The target was the Mor transcription activator domain-containing protein from Oceanidesulfovibrio.

Target sequence: MDAIQQEARHGAGLAPGGSEEMQEWSALDWDALPRGLREIKDLIGPGAALILAEEYGGGQLYVPCRIRESHPLVQLIGHEKVQRLSLAYGGDKLHVPKVDAIERQFRRRRILSLRQTGRSIASLAREFNLTCRRVRQICSA

Starting minibinder: MSEAVELLARFVERRLGKGGSSRENLARVFFTVAAMVKEEGISREELEEYLEVLREGFGDSVSEEDLEARREALLEEFRASQ

Co-folded model of the target and the binder:
Amino acid sequence: MDAIQQEARHGAGLAPGGSEEMQEWSALDWDALPRGLREIKDLIGPGAALILAEEYGGGQLYVPCRIRESHPLVQLIGHEKVQRLSLAYGGDKLHVPKVDAIERQFRRRRILSLRQTGRSIASLAREFNLTCRRVRQICSA
Amino acid sequence: MSEAVELLARFVERRLGKGGSSRENLARVFFTVAAMVKEEGISREELEEYLEVLREGFGDSVSEEDLEARREALLEEFRASQ
């Protein structure tokens, strides 16, 4: 019980990082992500693009020419954004990049930020569920 | 409620329905909100609605201190984007 309670508090103990977290995440390098995700972001905005990648990442998505309110895409990102996709890709299959590259970029930037505050490699490896070798590799780049 | 706020509400609901760490779910949702604030030109009213969606979705699973810190960060980003 006590160990589980202490683990539950681990996430809460990082609370003061809201502004730091914003700065790290707002530095997302769209050019380092798969080109298809950047193209989607330019059409429907970064918020909807990230949500689309979360739901359909790594797959192909048929983009309808005629938009019905019951369509799963409309339920996911709203009619206006589906209309923008339809103008660019209607009647075609759209390859939606995997979210893994986005997650790797976020994780890398967060690790680098925490390292600069003096966190040890071992501490970071435990927090992010990575090997110490991987954390050293991220920090030496 | 605007289309943008409805988008966020659906996203929060999906993240919470998948389970997993409350901290990671909040971080993923927070990043999406921050990108919307920074790049999509939202109104102050929309920002306040975003903040309420975050509170409703995460208020029972993360500390009030965590939510307040994120609220302050989003307000700061909103002011910088004006």

Nothing was tested at the bench, so all structures and effects on binding are computational predictions.

The first variant, R28K/A80R, was expected to be a stronger binder than the starting design. In the binder's second helix, R28 had formed salt bridges with target E54 and E103. K28 kept only the E54 bridge and lay against that residue as the pose shifted. Position 80, in the fourth helix, made no lasting target contact before or after. Neither edit could be credited alone, and both were carried forward as the reference, the best design so far.

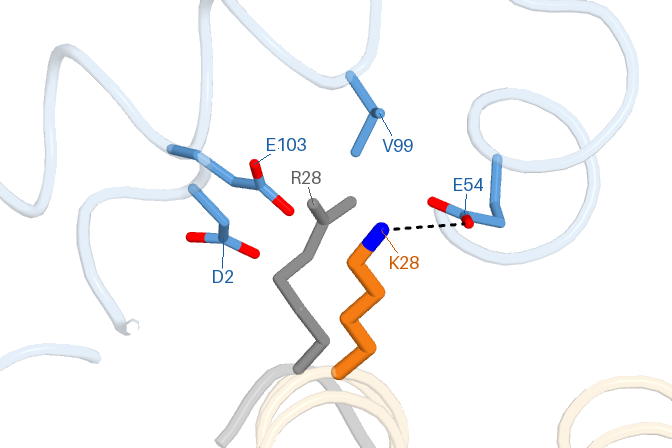
R28K is shown with target D2, E54, V99 and E103, with the old side chain in gray, the new one in orange and target residues in blue. These views use one predicted model apiece and draw its polar contacts as dashes; some don't hold up in repeat predictions, and the text doesn't count them.

E3L/L7F ranked far lower. In the first helix, E3 had sat near the like-charged target E80, while L7 rested against target A48, I51 and I77. The variant could not be placed reliably on the target, so any benefit from removing the charge repulsion went unseen.

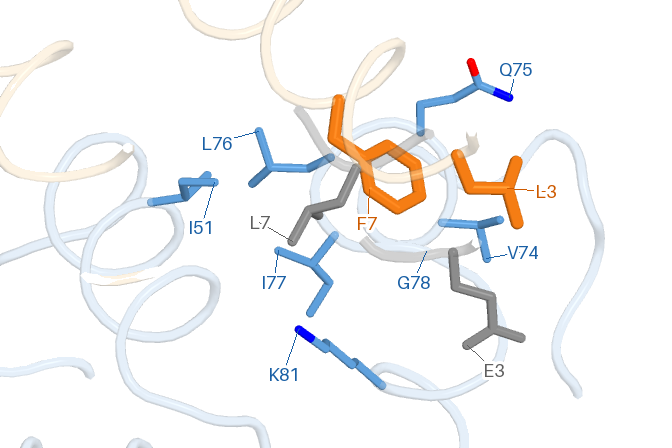
E3L/L7F is shown with target I51, V74 to G78 and K81.

S21Y was predicted to be strongly deleterious. This binder loop serine had no persistent contact with the target, yet tyrosine left the binding mode uncertain. The contacts did not explain the loss.

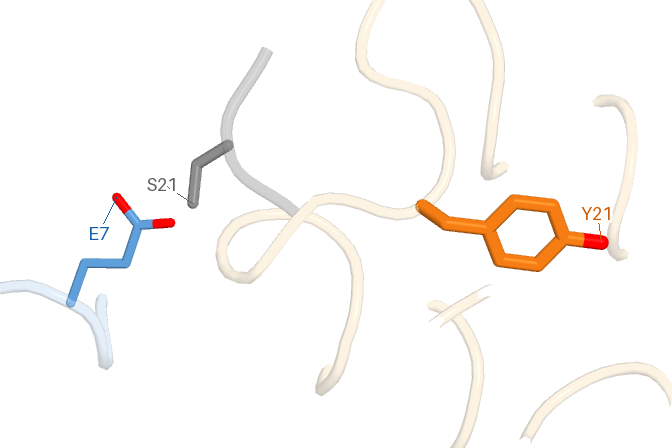
S21Y, laid onto the earlier design's pose, is shown with target E7.

With A34R/E39R, the design was expected to be a much weaker binder. In the second helix, A34 had nestled against target M22 and W25, and E39 against P46. No dependable complex emerged. Two long cationic side chains may have suited these largely nonpolar contacts poorly, though either edit could have been responsible.

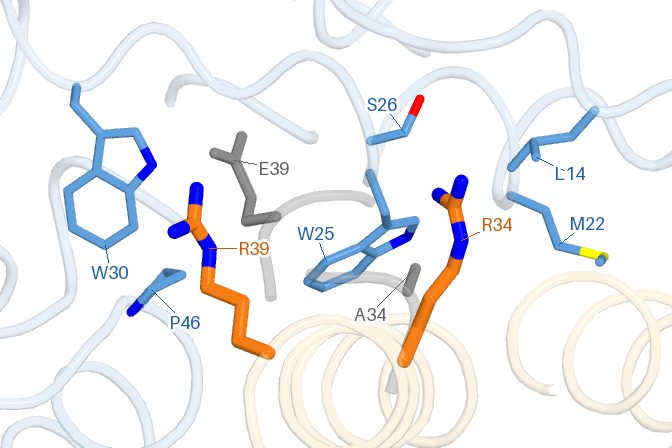
A34R/E39R is shown with target L14, M22, W25, S26, W30 and P46.

R23A was predicted to be neutral. This second-helix arginine had touched target P16, whereas alanine met target E127. Binder F11 and R14 also lost nonpolar contacts with target E54 and E55, respectively. The arginine appeared dispensable, but the edit was not kept.

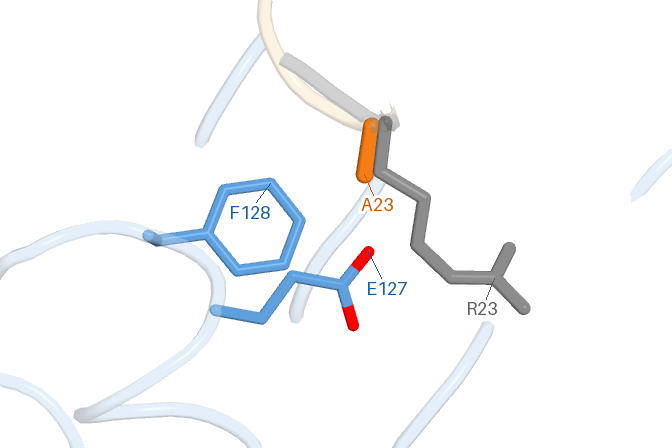
R23A is shown with target E127 and F128, with the old binder laid onto the new pose.

K18A also ranked level with the reference. It removed a salt bridge from the first helix to target E55, but binder R15 gained one to the same glutamate. That neighboring charge may have compensated, and the reference stayed unchanged.

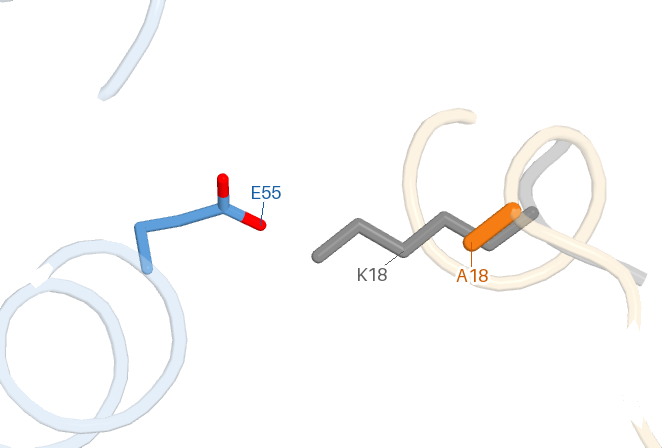
K18A is shown with target E55.

The predicted effect of R23K/K28E was severely deleterious. R23's contact with target P16 and K28's salt bridge to target E54 gave way to an unresolved binding mode. Because position 23 had tolerated alanine, the likelier cause was K28E, which put a negative charge where the binder had faced a glutamate.

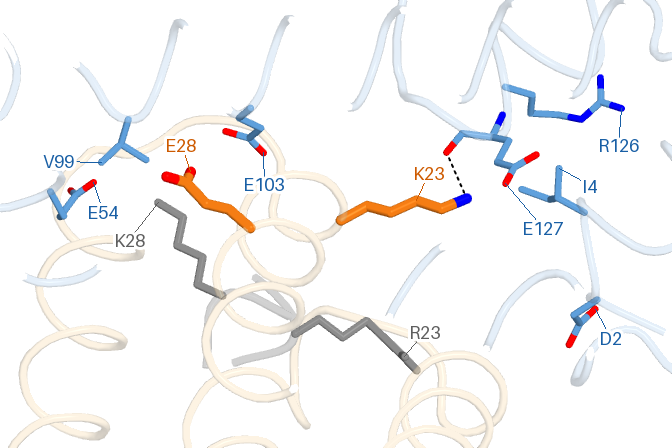
R23K/K28E is shown with target D2, I4, E54, V99, E103, R126 and E127.

R10L ranked lower. R10, in the first helix, had only grazed target Q75, yet the leucine variant had no trustworthy placement. So faint a contact offered little explanation.

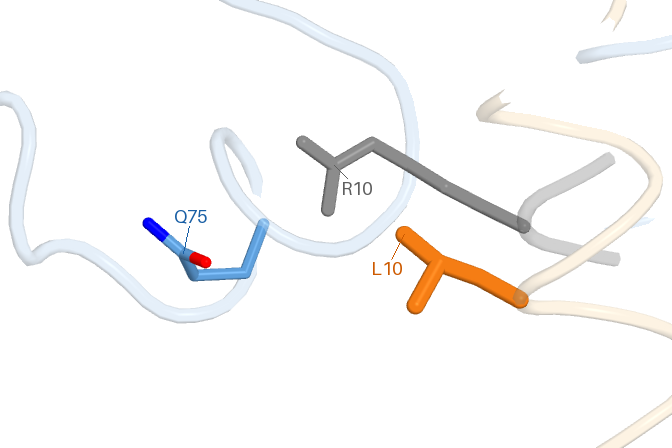
R10L is shown with target Q75.

On its own, L7F was expected to make a far weaker binder. Leucine had fitted against the hydrophobic patch of target A48, I51 and I77, and with phenylalanine no convincing pose was found. The rigid, larger ring was probably too bulky there. This edit was sufficient to account for the earlier E3L/L7F result.

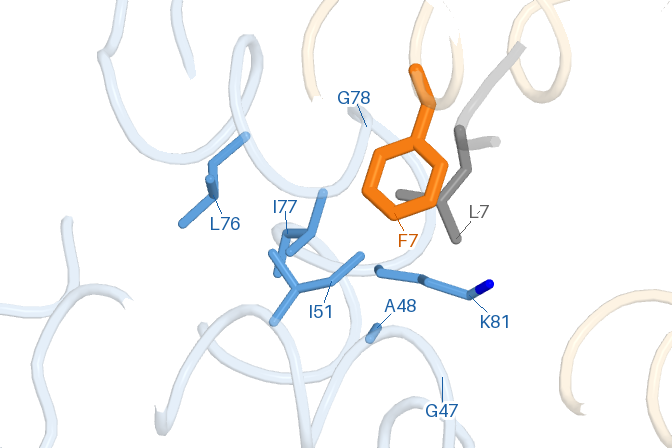
L7F is shown with target G47, A48, I51, L76, I77, G78 and K81.

T32I was predicted to be beneficial. In the second helix, threonine had contacted target G47 and I51, and isoleucine kept both while reaching L50. Binder F11 and R15 also gained contacts with target E55, the latter a salt bridge. Exchanging a hydroxyl for a larger nonpolar group, with the same beta branching, plausibly covered this hydrophobic surface better. The reference became R28K/T32I/A80R.

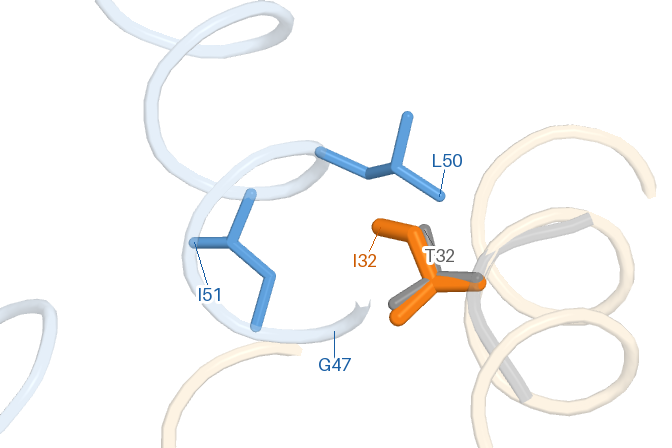
T32I is shown with target G47, L50 and I51.

K18Y/F31L ranked below the new reference. Binder K18 now only brushed target E55, while Y18 leaned on it and formed a hydrogen bond. In the second helix, however, F31 had spanned target W25, L50, I102 and F106, and leucine retained only W25. Binder L7 also lost target A48. The smaller residue at 31 probably cost more than the new hydrogen bond returned, although the edits were not separated.

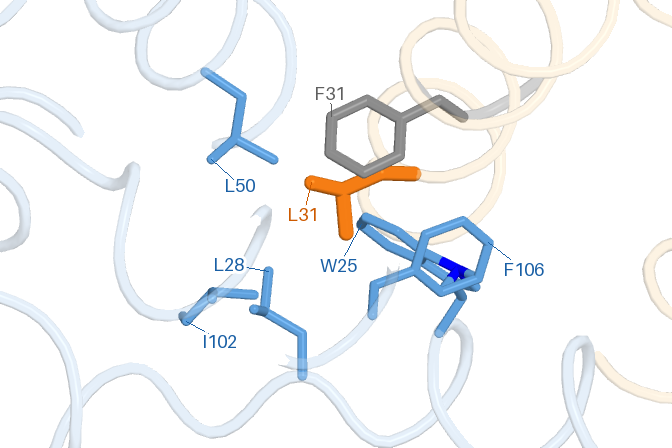
F31L is shown with target W25, L28, L50, I102 and F106.

For E72Q, the prediction was neutral. Neither side chain at this fourth-helix position engaged the target consistently, which fitted the small consequence of removing its charge. The edit was not retained.

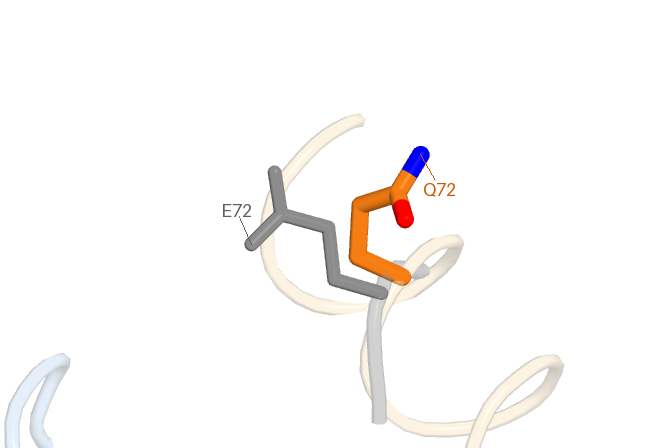
E72Q is shown with no target residue close enough to be drawn.

F11L/F31I was expected to be a much weaker binder. In the first helix, F11 had covered target I51, E54 and E55, but leucine reached only I51. Of F31's four target partners, isoleucine kept just F106. The pose moved, and binder F30 and A34 lost target E21 and M22, respectively. Smaller aliphatic side chains apparently could not replace both broad rings, though each edit's share was unknown.

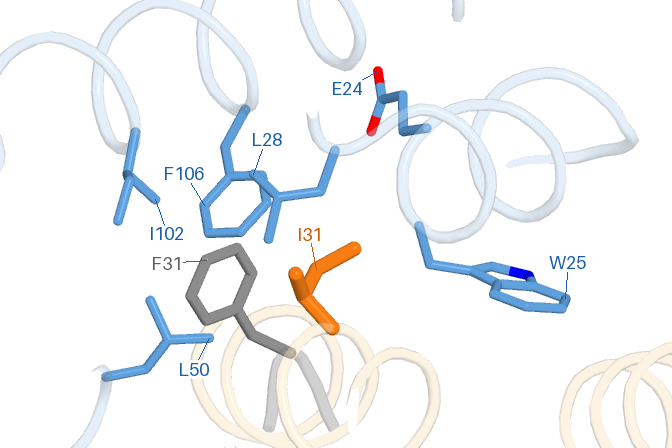
F31I is shown with target E24, W25, L28, L50, I102 and F106.

E3H/R23L was predicted to be deleterious. Histidine removed the binder's like-charge pairing with target E80 but only skimmed G78, and L23 lost arginine's marginal contact with target L14. In the shifted pose, binder R10 gained a hydrogen bond to target Q75 and K28 a salt bridge to target E103. Meanwhile, binder L7 left target A48 and I51, and R14 left target L76. The lost packing may have outweighed the polar gains.

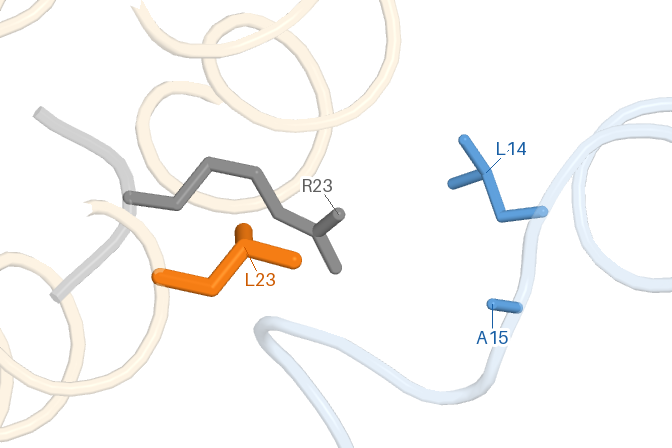
R23L is shown with target L14 and A15.

F31Y/K38R ranked far higher. Binder Y31 gave up target W25 but kept L50, I102 and F106, and added both packing and a hydrogen bond with E54. Further along the second helix, K38 had rested on target S26, whereas R38 hydrogen-bonded to the backbone of W25 and S26 and touched A27. The pose shifted, costing a few contacts, including binder R15's salt bridge to target E54. Tyrosine offered a donor while preserving the ring, and arginine offered several donors suited to backbone carbonyls, so either or both could have helped. Both joined the reference.

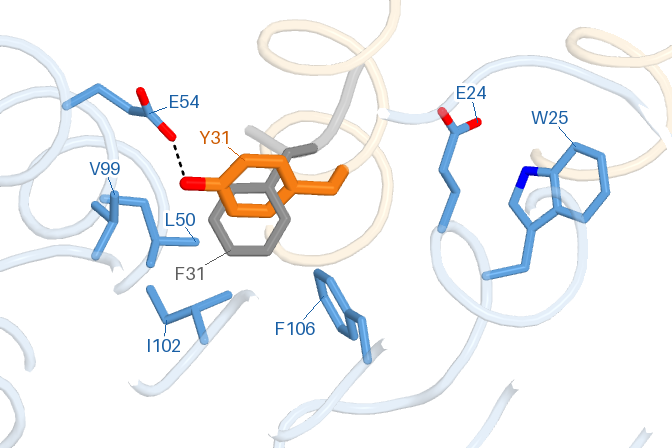
F31Y is shown with target E24, W25, L50, E54, V99, I102 and F106.

L7N/F11L was predicted to be strongly deleterious. Binder N7 touched target I77 and hydrogen-bonded to its backbone, but lost leucine's contacts with A48 and I51. L11 made only glancing contact with target I51 and E55. As the pose changed, binder E3 and R10 gained hydrogen bonds to the target backbone, while R15 and K18 lost their salt bridges to target E55. New hydrogen bonds seemed a poor exchange for the first helix's hydrophobic and charged contacts.

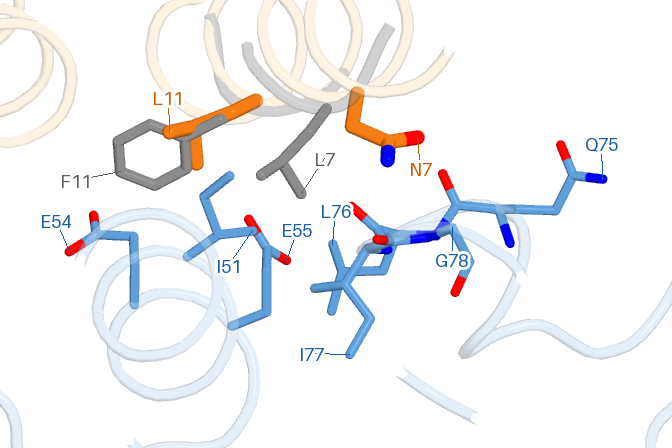
L7N/F11L is shown with target I51, E54, E55 and Q75 to G78, with the old binder laid onto the new pose.

The best design overall was R28K/F31Y/T32I/K38R/A80R, which ranked far above the start and had a confidently predicted interface.

Final sequence: MSEAVELLARFVERRLGKGGSSRENLAKVFYIVAAMVREEGISREELEEYLEVLREGFGDSVSEEDLEARREALLEEFRRSQ

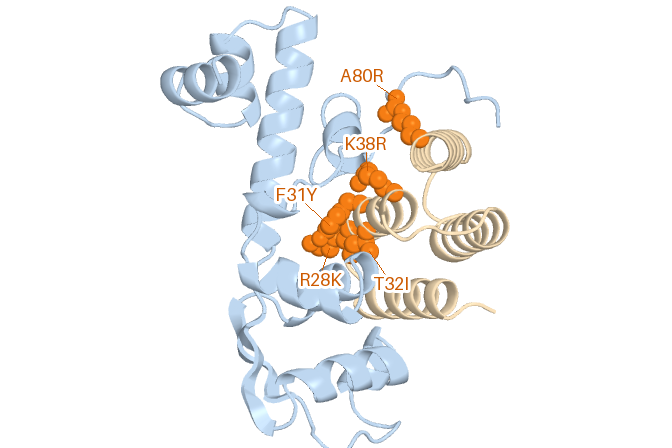
The final complex is shown with the target in pale blue, the binder in pale orange and the side chains that differ from the start as orange spheres.

The predictions favored a binder whose first two helices covered the target's hydrophobic surface around L50 and I51. That meant leucine at binder position 7 against target A48, I51 and I77, phenylalanine at 11, and isoleucine at 32 against target G47, L50 and I51. Position 31 did best with an aromatic ring reaching target L50, I102 and F106, especially as tyrosine bonded to E54, in combination with R38 bonded to the target backbone at W25 and S26.

Around this core, the predictions favored positive charge facing the target's acidic pair, with binder K28 at E54 and R14, R15 and K18 at E55, although K18 alone was expendable. They disfavored the single edits L7F, R10L and S21Y. On the less direct evidence of paired edits, they also argued against asparagine at 7, smaller aliphatic residues at 11 and 31, negative charge at 28, and arginines at both 34 and 39.